Researcher: The binder covers a patch of strands and loops, plus the glycine-rich tail, on a bacterial ubiquitin Mut7-C domain-containing protein.

The target sequence is MENTVEIHLGGHLNFFDPDKRNELHVPISGEMRLSDMLELINLPSAEIALISINGEHVDLENTIVFPGDRIGFYPPMGGG

The starting minibinder is GELTPEDRRLVRELLGGMLPGLEELGRIFLRAFSEQIQEAPDPDLLAERFVRDFAETVGFMFQASPAEVERAAEALAELQERQIERFRAAQ

Co-folded model of the target and the binder:
Amino acid sequence: MENTVEIHLGGHLNFFDPDKRNELHVPISGEMRLSDMLELINLPSAEIALISINGEHVDLENTIVFPGDRIGFYPPMGGG
Amino acid sequence: GELTPEDRRLVRELLGGMLPGLEELGRIFLRAFSEQIQEAPDPDLLAERFVRDFAETVGFMFQASPAEVERAAEALAELQERQIERFRAAQ
């Protein structure tokens, strides 16, 4: 079974994906920092107001993601 | 800004017990709403956008059913309406 994380790009964040997808399945070879995940998917941290992993709100700082995680990124609330 | 004791109580009343973590998410959204309403030219439009965003977030974060999403969205809308009433009364 391939090691992946599932990523949901909320609101208009799919703009940053080359194919404008709002759901990504990203291969990872092991655990990695959430900040490195953002670089991998070309998502600027300044565009993100809320992050979830496996149903829990998390901060960007010092957060580690693992294969099989389900991650949500959401822009500032209330945008048009 | 911090939510008032009344707002925290209402978030617990309307969102508590539905899904694990939903009360906290509700507090996050309502706090952001209370900050943004201060500069919002159209508070009702702002509330609609917040409810849209909340529903999306609840659905994905908690893998919530459509019925759970609807109940959560209705709860946030009610909480926001109370804040709008308070905001308008203070103008």

How do they meet?

Modeller: Mainly through the binder's second and third helices. Every structure and outcome here is computed, with no experiment behind it. Each trial is compared with the incumbent, the best design so far.

Researcher: What does F60H, in the binder's third helix, do to affinity?

Modeller: Predicted affinity increases, so it becomes the incumbent. Histidine keeps phenylalanine's packing on target H8 and its backbone hydrogen bond to R70, but trades I71 and G72 for Y74. A ring able to hydrogen-bond may suit this partly polar surface.

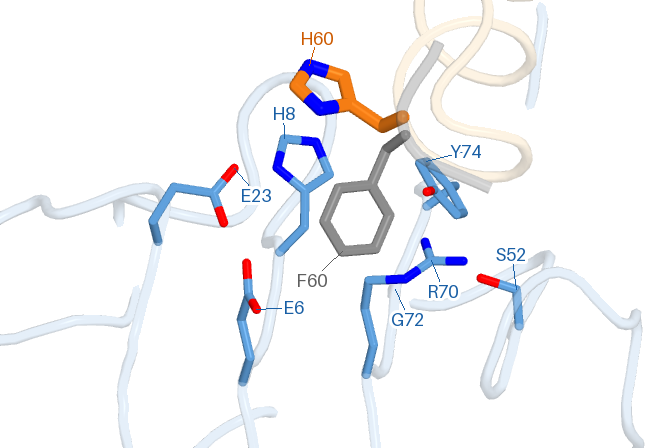
F60H near target H8, R70 and Y74, with the old side chain gray, the new one orange and target residues blue. Each close-up shows one of several predicted models, with close polar atoms joined by dashes; the text goes by what most predictions agree on, which may be fewer bonds.

Researcher: Is T57V, in the same helix, likely to make the binder stickier?

Modeller: Yes, likely stickier, and it is carried forward. Threonine touches target Y74, while valine also reaches L50. Replacing a hydroxyl with a methyl plausibly suits those hydrophobic neighbours. Binder E56 also gains a hydrogen bond to target H8.

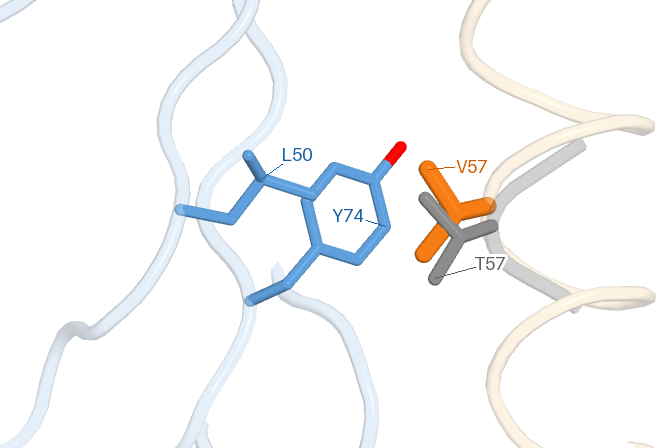
T57V beside target L50 and Y74.

Researcher: With L25F in the second helix, is it a better binder, worse or equivalent?

Modeller: Much worse, by prediction. Leucine only grazes target L50, whereas phenylalanine rests against L50 and H57. However, binder V57 loses target L50, and binder M61 loses target E56 and H57. The ring may displace its neighbours in this setting.

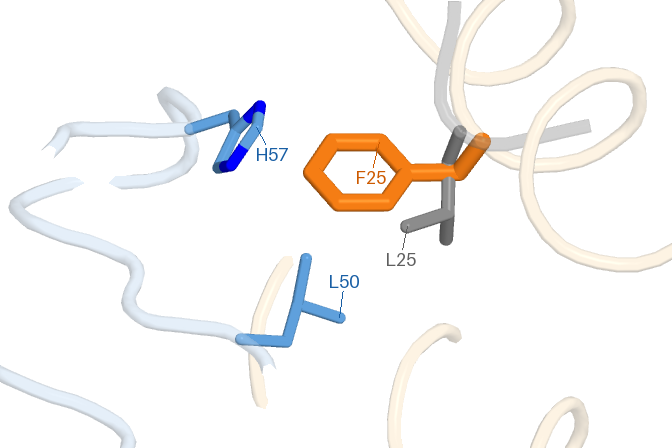
L25F beside target L50 and H57.

Researcher: How does L25F+E39S+H60W affect affinity?

Modeller: Computed affinity decreases. Binder F25 spreads across target L50, S52, E56 and H57, and W60 adds E6, E23 and R70 to histidine's packing on H8. Position 39 has no lasting contact either way. Binder V57 and M61 suffer the same losses as before, which may outweigh the gains.

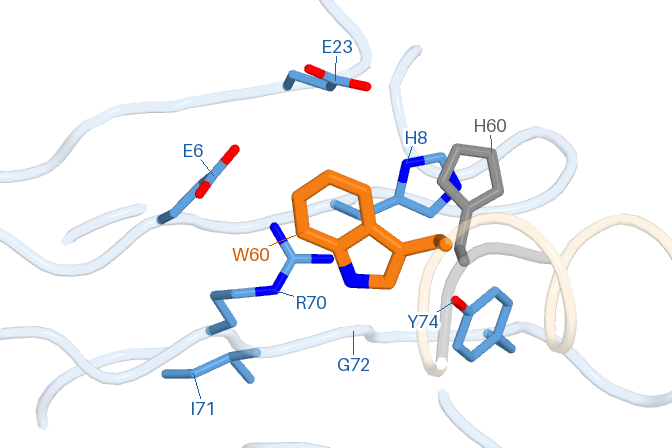
H60W among target E6, H8, E23 and R70.

Researcher: Would L25F+H60W+F62P be stickier?

Modeller: Yes, it is predicted to be, and all three swaps enter the incumbent. Binder F25 lies on target S52, E56 and H57, now away from L50. W60 additionally reaches I7 and hydrogen-bonds to the I71 backbone. In the loop after the third helix, F62 only brushed target G55, while P62 sits against N54.

Proline may shape the loop to accommodate both rings. But this also differs from the previous trial by keeping E39, so no single swap earns the credit. V57 and M61 lose contacts here too, so such losses alone cannot explain the earlier setbacks.

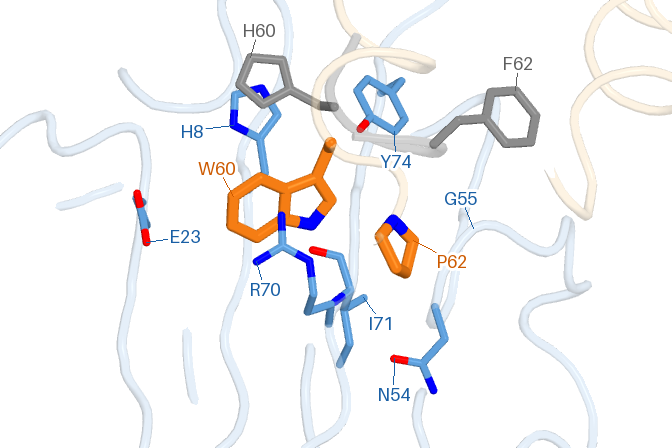
H60W and F62P near target H8, E23, N54, R70 and I71.

Researcher: How does G21D+I28V+A32K compare as a binder?

Modeller: It is modelled as far worse, and the pose shifts. In the second helix, I28 had covered target L50 and H57, and A32 had touched M77. Neither replacement holds a contact, nor does D21 in the preceding loop. Lost hydrophobic packing is a plausible cause, though the swaps cannot be separated.

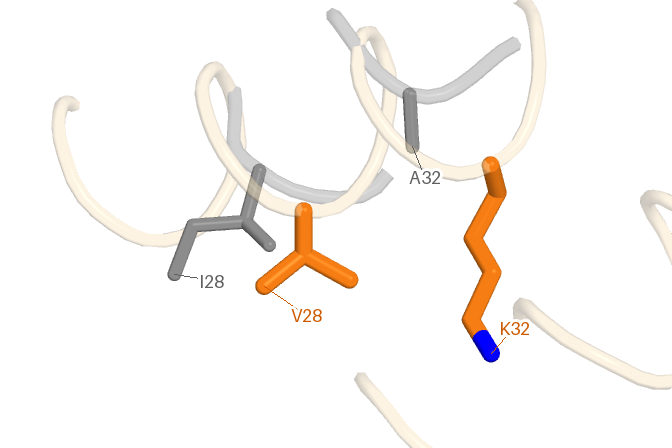
I28V and A32K, with the old binder laid onto the new pose and no target residue near enough to draw.

Researcher: What is the effect of E24Q on affinity?

Modeller: None discernible in the prediction, so the incumbent stays. Binder E24, in the second helix, hydrogen-bonds to target H57 but lies near the like charge of target E56. Glutamine removes both the bond and the repulsion while still touching H57. The effects may cancel, or both may be small.

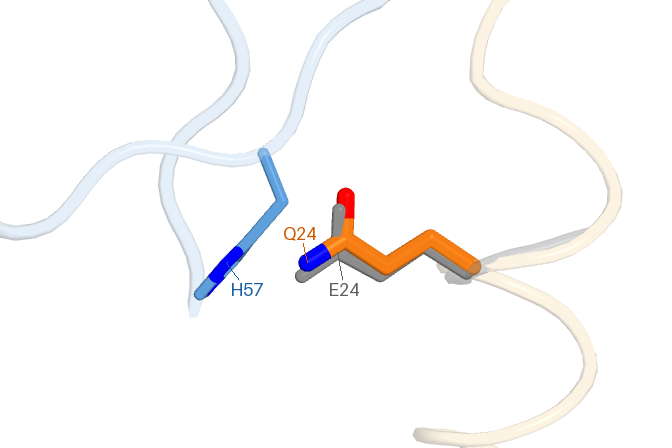
E24Q beside target H57.

Researcher: Does A32V make it stickier?

Modeller: No, likely unchanged, and alanine stays. Both side chains touch target M77, so there seems to be room for valine. Binder Q36 loses its hydrogen bond to the M77 backbone without evident cost.

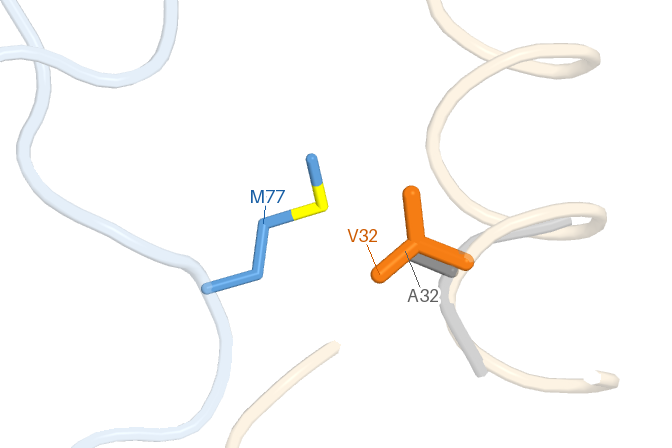
A32V beside target M77.

Researcher: Is E24Q+F29L+R52E better, worse or equivalent?

Modeller: A much worse binder is expected. Binder F29 spans target L50 and M77, but leucine reaches only M77. Binder R52 donates a hydrogen bond to the backbone of target G79, which glutamate cannot replace, and other tail contacts disappear too. Q24 again merely touches H57. Since E24Q alone is neutral, suspicion falls on the other two.

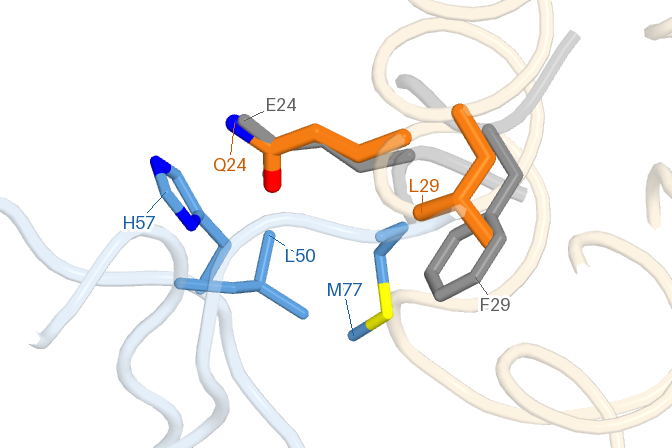
E24Q and F29L near target L50, H57 and M77.

Researcher: What happens to affinity with G21S+M61A+Q83A?

Modeller: It decreases in the prediction. Binder S21 gains a hydrogen bond to target E56, which glycine only skimmed. But shortening the loop residue M61 leaves little contact with target G55, and binder F25 loses target S52. Position 83, in the fourth helix, has no stable contact before or after. The lost packing may outweigh the new bond.

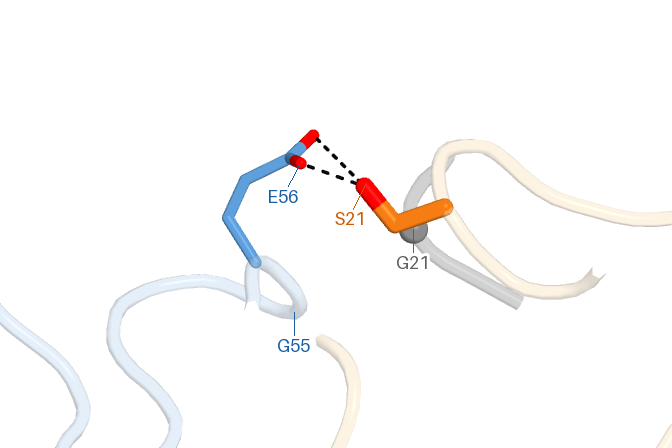
G21S beside target G55 and E56.

Researcher: Is F29Y+D53H+P62Q likely to be stickier?

Modeller: No, likely far less sticky. Binder Y29 keeps target L50 and M77. H53 trades aspartate's hydrogen bond to the target G78 backbone for one to P75, and leans on Y74 and M77. Q62 leaves target N54 to bond with the G55 backbone. Binder R52 also loses target G79. A disturbed tail or a looser binder loop could be responsible.

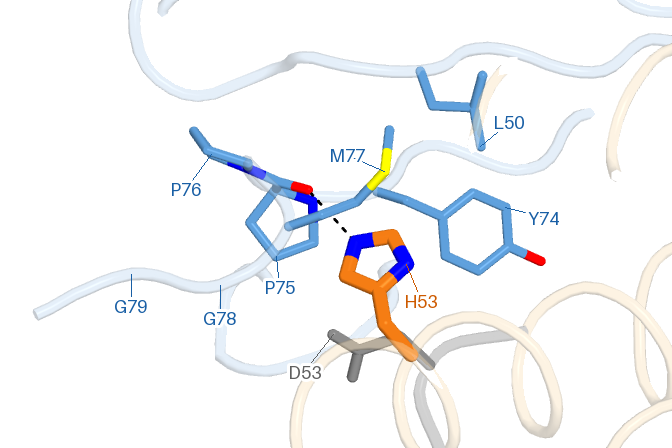
D53H near target Y74, P75, M77 and G78.

Researcher: What kind of binder does F25N+E56G+V57A give?

Modeller: A far worse one, computationally, with no reliable placement on the target. The swaps remove the ring covering target S52, E56 and H57, the glutamate bonded to H8 and G11, and part of the side chain against Y74. Glycine may also weaken the helix. The new contacts cannot be read, so the blame stays shared.

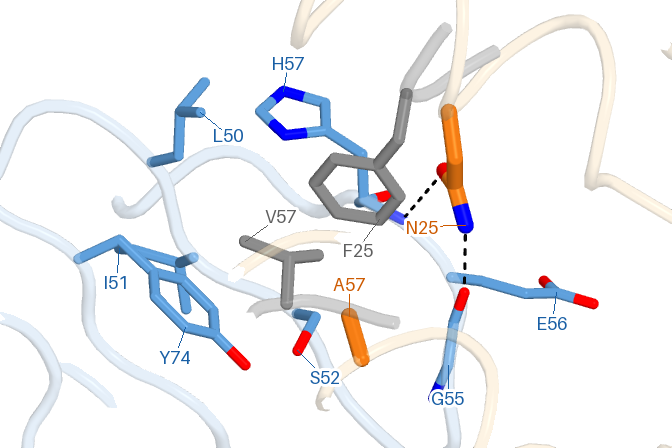
F25N and V57A near target S52, E56, H57 and Y74.

Researcher: How does affinity respond to F50R, in the third helix?

Modeller: Predicted affinity falls sharply. Arginine keeps phenylalanine's contacts with target M77 and G78 and even bonds to the M77 backbone. Yet binder A32, R49 and R52 lose target M77, G80 and G79, respectively. A flexible, charged chain probably supports the tail less well than an aromatic ring.

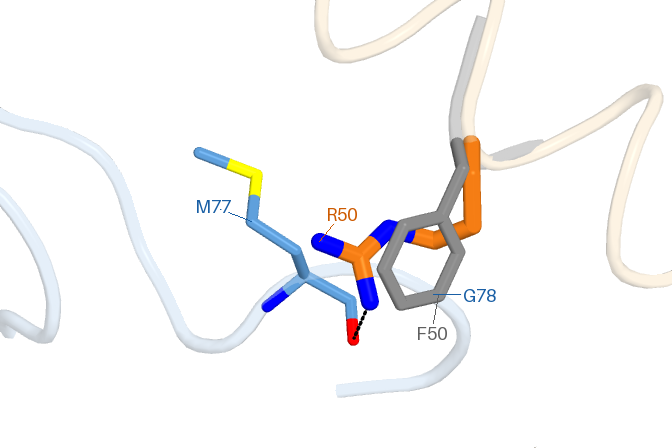
F50R beside target M77 and G78.

Researcher: Would E24D make it stickier?

Modeller: No, likely unchanged, so glutamate stays. The shorter aspartate loses target H57 altogether and remains near the negative charge of target E56. Together with E24Q, this suggests the hydrogen bond from position 24 contributes little.

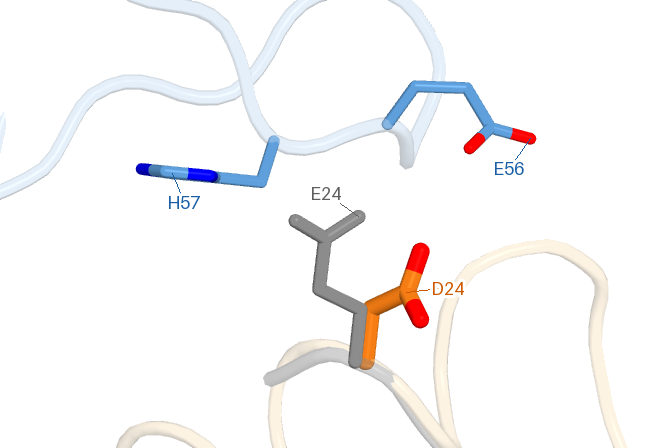
E24D beside target E56 and H57.

Researcher: Is F50Y better, worse or equivalent?

Modeller: Equivalent in the prediction, and the incumbent stands. Tyrosine lies against target M77 and G78 as phenylalanine does, supporting the idea that the ring matters. Binder Q36 again gives up its bond to M77 at no apparent cost.

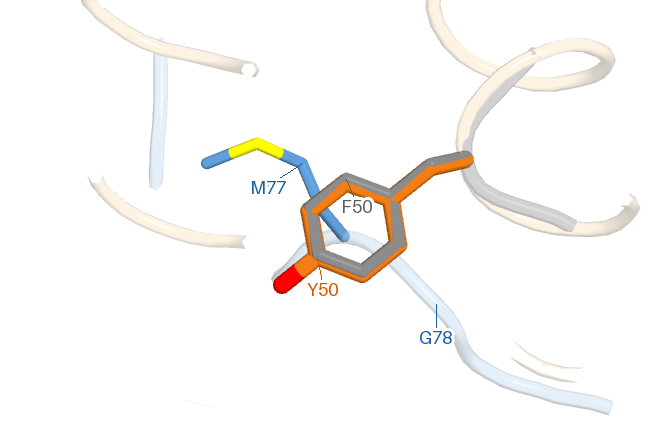
F50Y beside target M77 and G78.

Researcher: What does E56Y on the binder do to affinity?

Modeller: Modelled affinity drops steeply, and the pose moves. Glutamate hydrogen-bonds to target H8 and the G11 backbone while touching G10 and Y74. Tyrosine only lies against H8 and E23. The carboxylate seems to be an anchor that a bulky ring cannot replace.

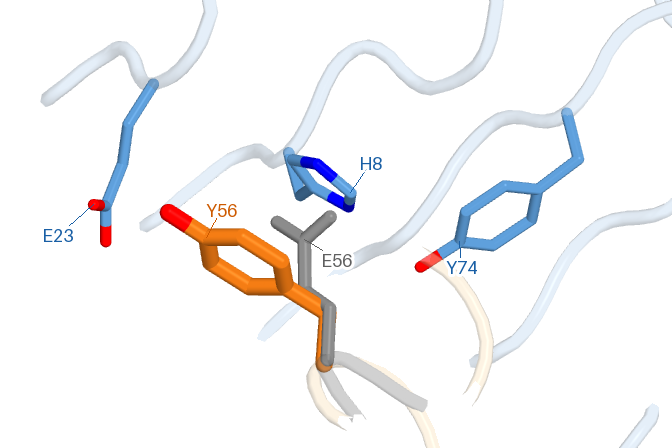
E56Y near target H8, E23 and Y74, with the old binder laid onto the new pose.

Researcher: Which design comes out best overall?

Modeller: The incumbent from the fifth trial, carrying L25F+T57V+F60W+F62P relative to the start. It is predicted to bind far better than the starting design, with a confidently modelled interface.

Its sequence is GELTPEDRRLVRELLGGMLPGLEEFGRIFLRAFSEQIQEAPDPDLLAERFVRDFAEVVGWMPQASPAEVERAAEALAELQERQIERFRAAQ

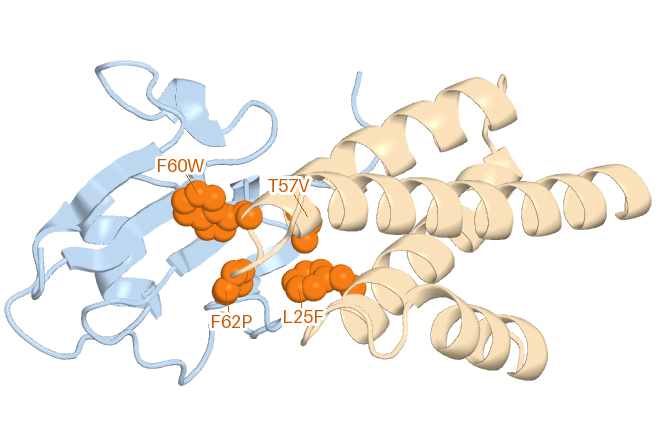
The final complex, with the target pale blue, the binder pale orange and the side chains changed from the start as orange spheres.

Researcher: What does this target want from a binder?

Modeller: The predictions favor glutamate at binder position 56, bonded to target H8 and G11, with valine at 57 against target Y74. At the target's tail they favor an aromatic ring at binder 50, either phenylalanine or tyrosine. Binder W60 across the strands, F25 over target S52 to H57, and P62 at target N54 are supported as a set, since L25F alone fares badly.

With less certainty, because they change only in combinations, the predictions favor keeping binder I28, F29 and M61 for hydrophobic packing, and R52 and D53 for hydrogen bonds to the tail's backbone. Binder position 24 tolerates glutamate, glutamine or aspartate, and 32 takes alanine or valine.

They argue against arginine at binder 50, tyrosine at 56, and shrinking several interface side chains together. An added contact can come with losses nearby, so judge each swap by what happens to its neighbours too.